Edits to a minibinder against a MORN repeat variant family protein

The target was a MORN repeat variant family protein from Nocardiopsis.

Target sequence: MKRVNEEELEYDYDAYGAALLDGEPFTGEAIEILGGAVVGLTTFVGGMEDGPQVEWYGSGQIRSEGQVSRVAGAIGVWSEWNESGQLVERKEFNEKGKLISLRQWDGNGVLIKGNSYDPKNGTADLWSCGRQGSR

Starting binder sequence: MPRYVIIAYLEDAETGERIELTLEEVLEIAASRGDEEAVKRIKFYVENTLPGPLRIRIPETPLRYAVEIIPVE

Computed backbone of the complex, before any changes:
């Protein structure tokens, strides 16, 4: 599995924004380095984001982890932790990239926000739970 | 009629802290810094409604431009 600094990648906007390494569609892992620390990892297949994505704080503590599909975007379980290593957010996406649940905790394990969404009946609640104050 | 929400922010890659912005504000910051590649990538991502989150490191800073398109219907 090839691993490169993300700064080595170029993008081909005539081919859906495919990531290129030395002119060829990249398959492998691209890492983001800040001050000698790896703070990001993105997996590519054939130039498209596909597979695991991970972020870390500068300290090395995992910050977020999830998976993308080149066709659907985010899929499955996405988790976020604070710098103390405590789970603070969990999202669940179905196979078509639709958000179907969101949970947030205060870092002491106390649920402070929890919503479930039914893709069949719409997503009217997604908005107000985690994102309205952060616009 | 398809619906989506566009969420944009700057994010500190070291600390995880976020500054919520409009899409236009993120584009203005990238343009003011002369980051033509970031402007292209953000515009391409939004214009084509690409799936998944977009995060782009801002050179010589700990910051990232972040744009997410979240389908709501």
């Amino acid at each position: 599995m090839k691993r490169v600094n993300e700064e080595e990648l170029e993008y081909d906007y005539d081919a859906y924004g495919a990531a290129l390494l030395d002119g060829e569609p990249f398959t492998g892992e691209a890492i983001e380095i800040l001050g000698g620390a790896v703070v990001g990892l993105t997996t590519f297949v054939g130039g498209m984001e596909d597979g695991p994505q991970v972020e870390w704080y500068g300290s090395g503590q995992i910050r977020s982890e999830g998976q993308v599909s080149r066709v659907a975007g985010a899929i499955g379980v996405w988790s976020e932790w604070n710098e103390s290593g405590q789970l603070v957010e969990r999202k669940e996406f179905n196979e078509k990239g639709k958000l179907i649940s969101l949970r947030q905790w205060d870092g002491n394990g106390v649920l402070i926000k929890g919503n479930s969404y039914d893709p069949k009946n719409g997503t009217a609640d997604l908005w107000s739970c985690g994102r309205q104050g952060s616009r | 009629m398809p619906r989506y929400v566009i969420i944009a922010y700057l994010e500190d890659a070291e600390t995880g802290e976020r500054i919520e912005l409009t899409l236009e504000e993120v584009l203005e910051i990238a343009a003011s810094r002369g980051d033509e590649e970031a402007v292209k990538r953000i515009k391409f991502y939004v214009e084509n409604t690409l799936p998944g989150p977009l995060r782009i490191r801002i050179p010589e800073t700990p910051l990232r431009y972040a744009v997410e398109i979240i389908p709501v219907e």

All structures and binding effects described here were computed, and none was measured.

With P51G and G52Y applied, contact with the target was predicted to strengthen greatly. In this binder loop, Pro51 had rested against target Gly73, whereas Gly51 made a backbone hydrogen bond to target Ala74. Tyr52 packed against target Glu49 and Val68, where glycine had offered almost nothing. A freer backbone may have helped seat the new ring, though neither edit was tested separately. This variant became the parent sequence.

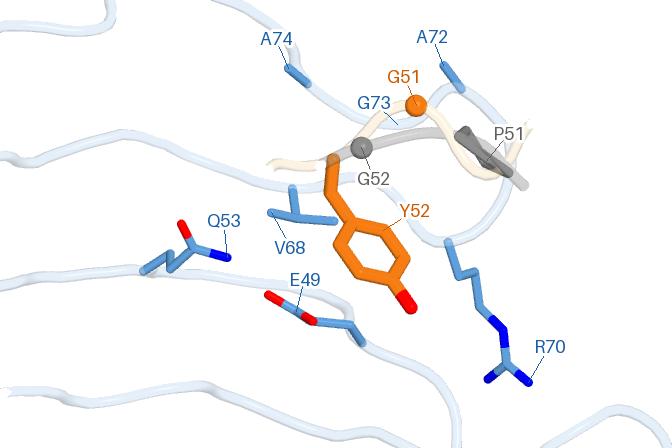
G52Y and P51G near target Glu49, Val68, Gly73 and Ala74, with old side chains gray, new ones orange and target residues blue. Only one of the repeated predictions is pictured each time, with dashes for its possible hydrogen bonds; the text goes by what most predictions agree on, which may be fewer bonds.

Put simply, E25Q, R55D and E68Y made the modelled binder stick much less tightly. Binder Arg55 had formed a salt bridge with target Glu55, and Asp55 put a negative charge beside that same acid. Tyr68 gave up a salt bridge to target Lys91, while position 25 made no lasting contact either way. The broken charge pairs were the likely cause, and the edits were dropped.

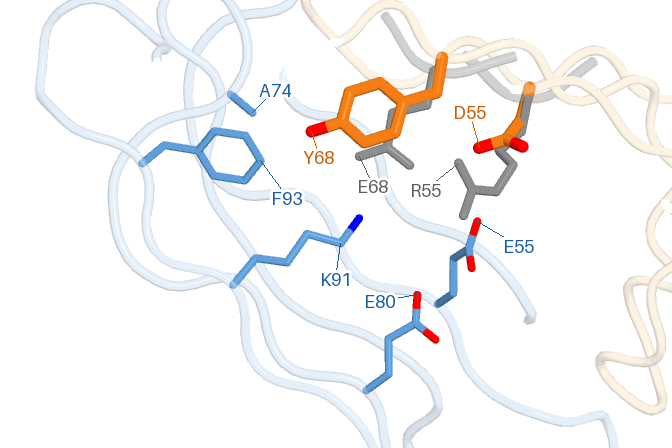
R55D and E68Y with target Glu55, Ala74, Lys91 and Phe93.

Taken as a whole, the K40E and I70E variant was expected to bind far less tightly than the parent sequence. The binder lost the packing of Lys40 on target Tyr13 and of Ile70 on target Leu99. Glu70 found a salt bridge with target Lys113, but the binder shifted and shed backbone hydrogen bonds elsewhere. Neither edit was kept.

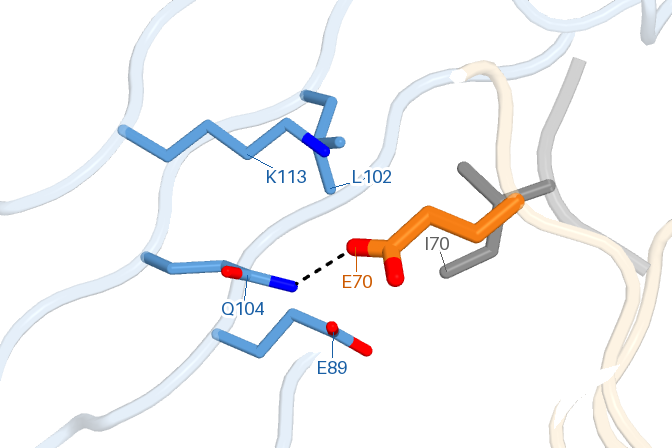
I70E near target Leu102 and Lys113, with the old binder laid onto the new pose.

I6Q, L21D and V72L were predicted to disfavor complex formation and were set aside. Binder Leu72 kept valine's contact with target Leu99 and added target Tyr117, while binder Arg57 came off target Leu34. Positions 6 and 21 had no consistent target contact. Polar residues there may have unsettled the binder's own fold, but the contacts gave no clear explanation.

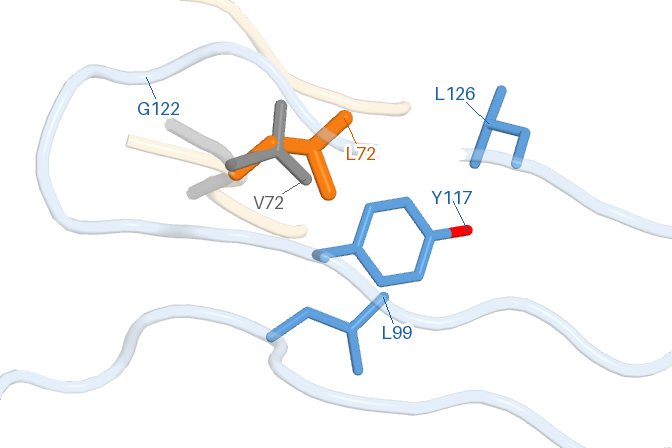
V72L with target Leu99 and Tyr117.

I7L, L21Y and P71E left computed binding about unchanged. Binder Leu7 reached target Trp127, and Glu71 added a salt bridge to target Lys98 while keeping the backbone hydrogen bond to target Leu99. Tyr21 found no regular partner. The added contacts brought no evident net gain, and the parent sequence stood.

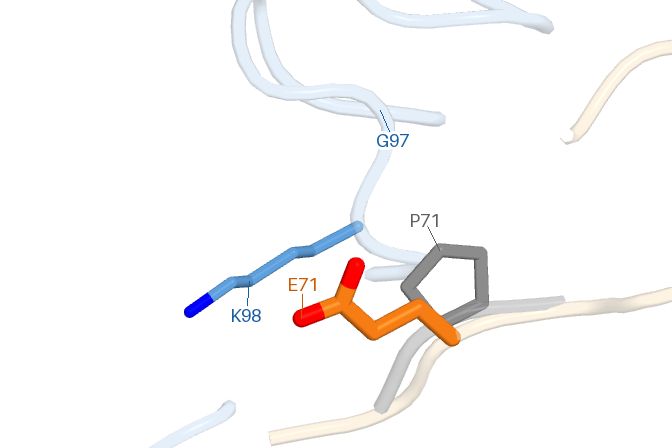
P71E with target Gly97 and Lys98.

When I7V and A13G were applied, predicted binding weakened sharply. Binder position 7 stayed clear of the target, and position 13 only grazed it, around target Leu34 and Val39. Yet the binder moved, and its Arg57 traded target Glu32 for target Glu7. Glycine may have loosened the loop, since the edited residues' own contacts explained little. Both edits were discarded.

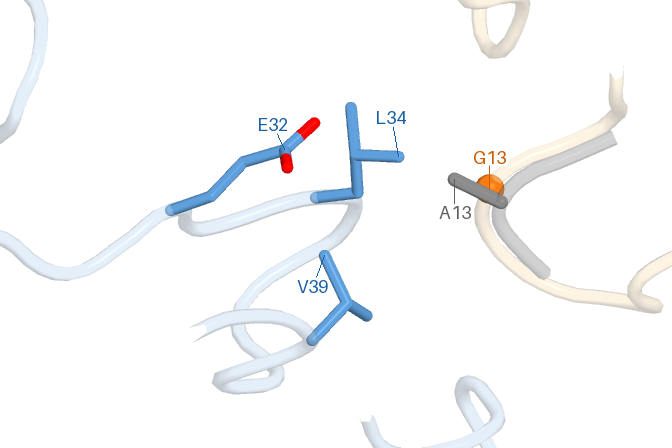
A13G with target Glu32, Leu34 and Val39.

In short, K40R and P71R made the modelled binder stick more tightly. Arg40 lay against target Tyr13, as lysine had. Arg71 kept the backbone hydrogen bond to target Leu99, packed along target Lys98 and hydrogen-bonded to the backbone of target Lys96. Arginine suits both aromatic faces and backbone carbonyls, so either edit could have contributed. Both entered the parent sequence.

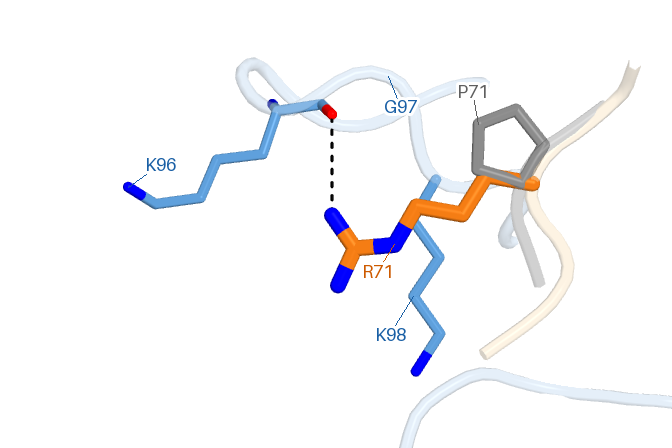
P71R with target Lys96, Gly97 and Lys98.

The R57N and R71L variant was expected to bind far less tightly than the parent sequence. Binder Arg57 had paired with target Glu32, packed against target Leu34 and hydrogen-bonded to the backbone of target Ile33. The shorter, neutral asparagine kept none of this. Leu71 still lay against target Lys98 but could not hydrogen-bond to target Lys96. The loss at position 57 looked the larger, and neither edit was retained.

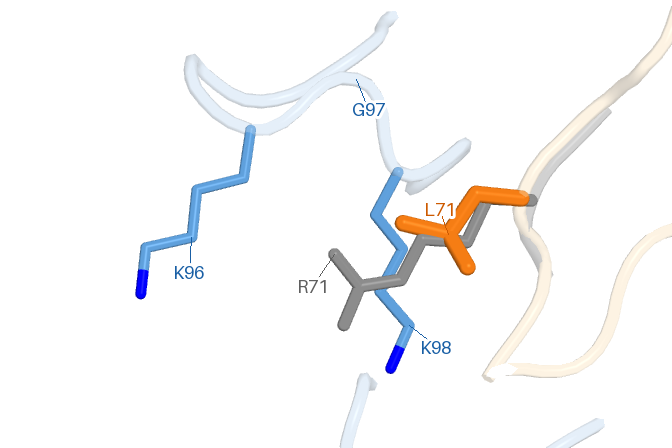
R71L with target Lys96, Gly97 and Lys98.

G51Y, R57K and R64A were predicted to disfavor complex formation strongly and were dropped. No reliable placement of the binder emerged, so the new contacts were unknown. Binder Arg64 had bridged target Glu32 and Glu55, which alanine could not do. Lysine at 57 kept the charge but offered less hydrogen bonding, and tyrosine at 51 may have strained the loop.

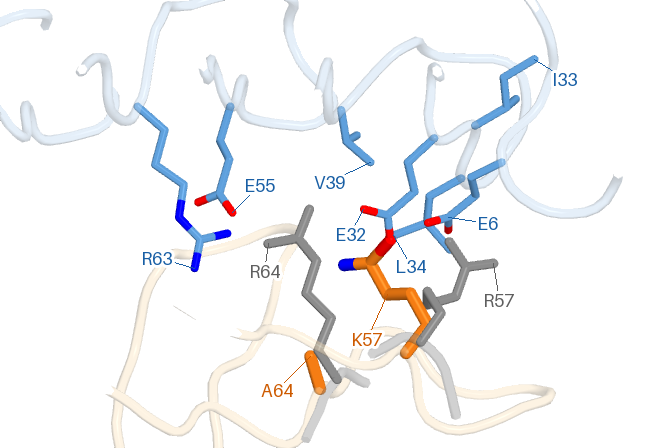
R57K and R64A with target Glu32, Ile33, Leu34, Val39 and Glu55.

G16H, R40I and E73W greatly weakened computed binding. Binder Gly16 had made a backbone hydrogen bond to target Arg63. His16 instead pressed against target Glu55, Tyr57 and Arg63, and binder Glu11 lost its packing on that arginine. Ile40 still met target Tyr13, and Trp73 gained packing on target Lys98, Tyr117 and Pro119. Crowding at position 16 was one possible cause. The parent sequence was kept.

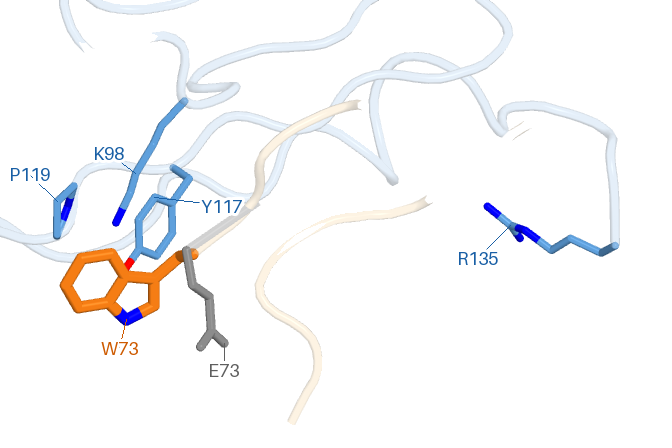
E73W with target Lys98, Tyr117 and Pro119.

With E37D and F44L applied, binding was predicted to persist about unchanged. Binder Asp37 preserved the hydrogen bond to target Tyr13. Leu44 also held that tyrosine but lost phenylalanine's reach to target Tyr16 and Gly17. Binder Asn48 now met target Tyr16, perhaps compensating. The edits were not carried forward.

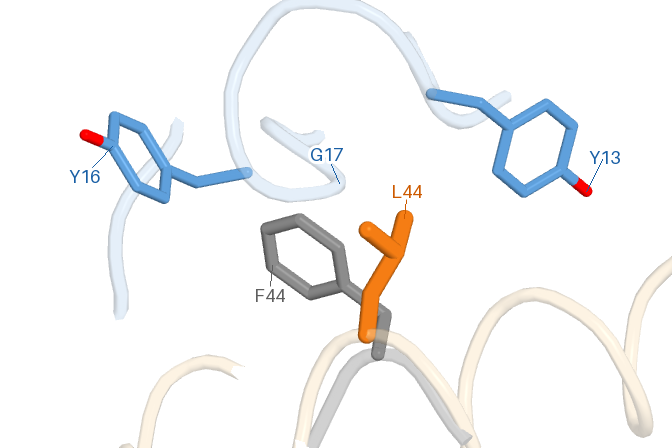
F44L with target Tyr13, Tyr16 and Gly17.

Put simply, P62V and R64N made the modelled binder hold on much less tightly. Val62 sat against target Leu34, as proline had. Asn64, however, lost the salt bridges to target Glu32 and Glu55 and the hydrogen bond to the backbone of target Val39, and the binder shifted. This suggested that the acidic patch needed a long, positive side chain. The variant was set aside.

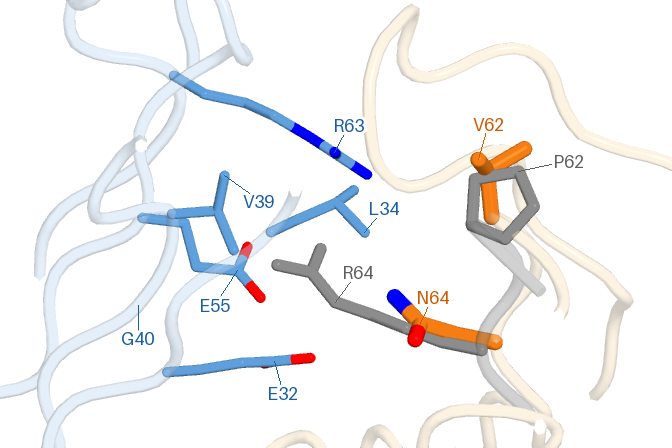
R64N and P62V with target Glu32, Leu34, Val39 and Glu55.

Taken together, E11W and Y52I were expected to leave binding far weaker than in the parent sequence, and they were not kept. The modelled complex was too uncertain to give contacts. Tryptophan could not replace the salt bridge from binder Glu11 to target Arg63, and branched isoleucine may have fitted poorly where binder Tyr52 had lain against target Glu49 and Val68.

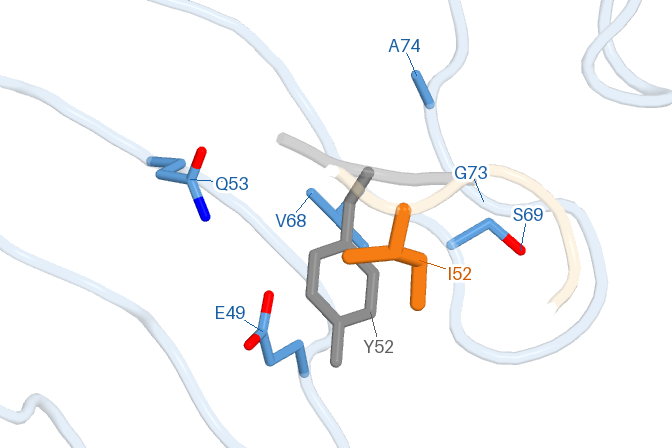
Y52I with target Glu49, Gln53, Val68 and Ala74.

L50P, A66V and V72I were predicted to disfavor complex formation. Binder position 50 still only brushed target Ala72 and Gly73, and position 66 stayed out of contact. Ile72 gained a backbone hydrogen bond to target Tyr117, while binder Pro53 lost its own to target Gln53. Proline at 50 may have constrained the loop, though the contacts left the cause open. The parent sequence stood.

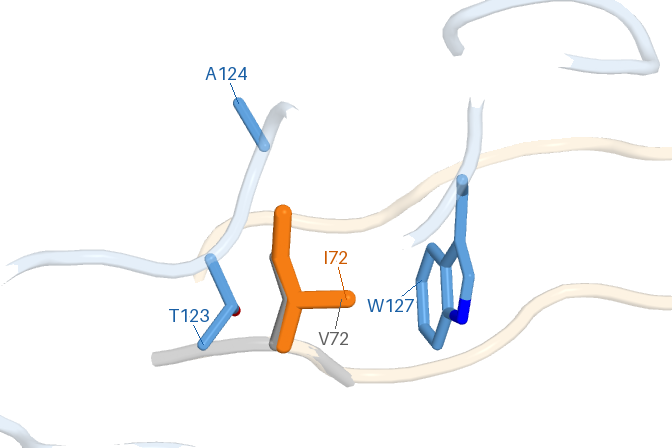
V72I with target Thr123, Ala124 and Trp127.

T49R, Y52F and P53R strengthened computed binding. Lacking the hydroxyl, the binder's ring at 52 moved from target Glu49 and Val68 to a hydrophobic patch of target Ala74, Trp78 and Phe93. Arg53 exchanged proline's contacts with target Gln53 and Trp78 for a salt bridge to target Glu55 and a hydrogen bond to target Ser64. Arg49 made no lasting contact. Binder Tyr45 took up target Glu49, although the links from binder Gly51 to target Ala74 and from binder Glu68 to target Lys91 disappeared. Better ring burial and charge pairing plausibly outweighed those losses, and this variant became the parent sequence.

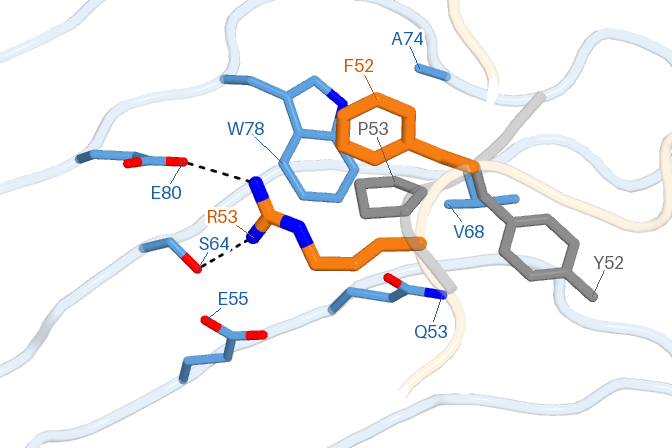
Y52F and P53R with target Glu55, Ser64, Ala74 and Trp78.

When E37D and V72I were applied, predicted binding stayed about level. This time the shorter binder Asp37 lost the hydrogen bond to target Tyr13, and Ile72 merely skimmed target Lys98, Leu126 and Trp127. Both positions appeared to tolerate conservative edits, but neither edit was adopted.

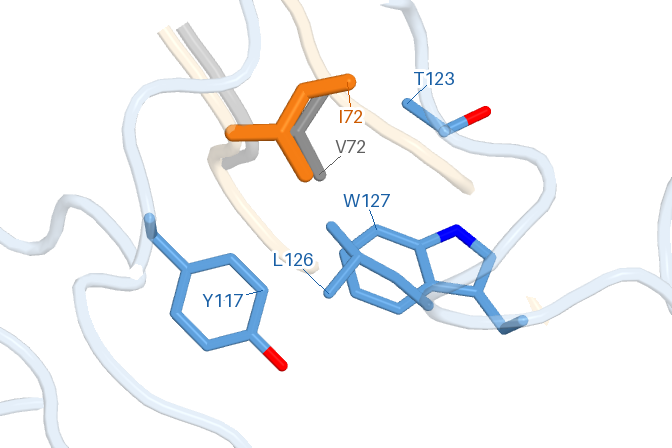
V72I with target Tyr117, Leu126 and Trp127.

In short, G16Y, T22W and F44M made the modelled binder stick far less tightly, with no dependable bound arrangement. In the parent sequence, Gly16 had bonded to target Arg63, Thr22 had touched target Arg131, and Phe44 had covered target Tyr13, Tyr16 and Gly17. As with histidine earlier, a ring at 16 may have been too bulky, though this was never isolated. The edits were dropped.

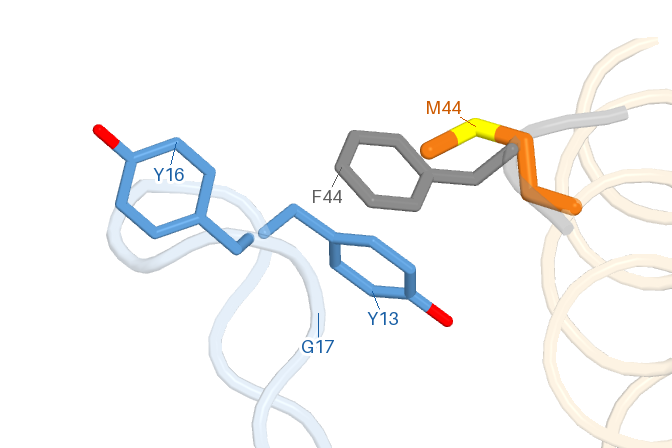
F44M near target Tyr13, Tyr16 and Gly17, with the variant laid onto the earlier design's pose.

The V5N and R53I variant was expected to bind less tightly than the parent sequence. Binder Asn5 lost valine's packing on target Gln132. Ile53 could neither pair with target Glu55 nor hydrogen-bond to target Ser64, and nearby binder Arg55 lost its salt bridges to target Glu6 and Glu32. A thinner charge network was a likely reason, and the variant was not kept.

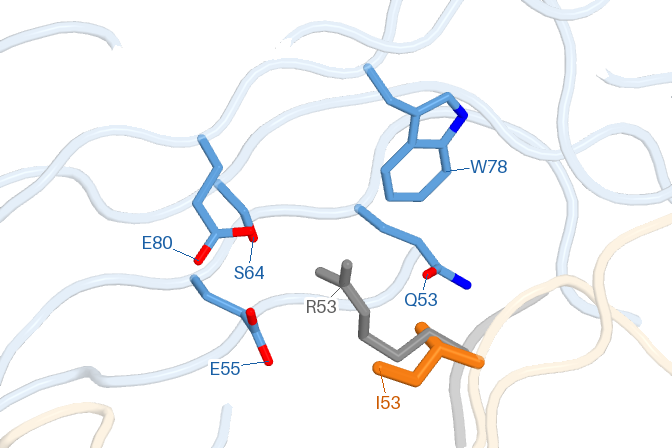
R53I with target Gln53, Glu55 and Ser64.

The best design overall carried K40R, T49R, P51G, G52F, P53R and P71R relative to the start. It was predicted to bind far better than the starting binder, with a confidently modelled interface.

Final binder sequence: MPRYVIIAYLEDAETGERIELTLEEVLEIAASRGDEEAVRRIKFYVENRLGFRLRIRIPETPLRYAVEIIRVE

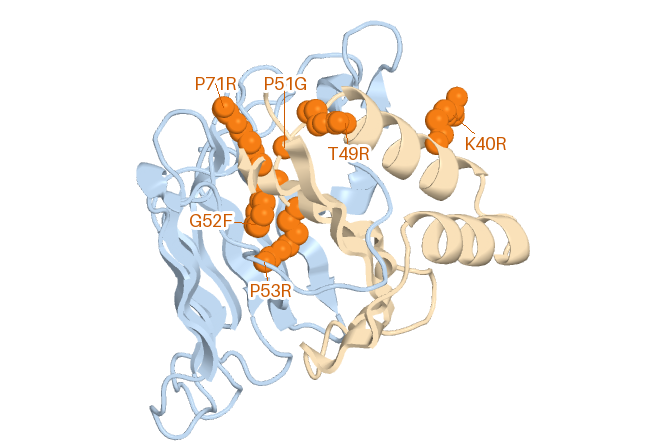
The whole final complex, with the target pale blue, the binder pale orange and side chains that differ from the start as orange spheres.

The predictions favored long, positive side chains facing the target's acidic patch at Glu32 and Glu55, supplied by binder Arg53, Arg55, Arg57 and Arg64. Beside these, they favored a binder loop with glycine at 51 and an aromatic ring at 52, which in the best design was phenylalanine against target Ala74, Trp78 and Phe93. Target Arg63 was met by an acid at binder position 11 and a glycine backbone at 16. Binder Arg40, Arg41 and Phe44 covered the surface around target Tyr13, with leucine apparently tolerated at 44. Hydrophobic binder Ile70 and hydrogen-bonding Arg71 held the target loop from Lys96 to Leu99.

The predictions disfavored variants that shortened, neutralized or reversed the charge of the central arginines, put acids at binder positions 40 and 70, added bulk at 16 or introduced glycine at 13. Extra packing by the binder's last residues brought no evident benefit. Because every variant combined edits, these preferences for single positions remained inferences.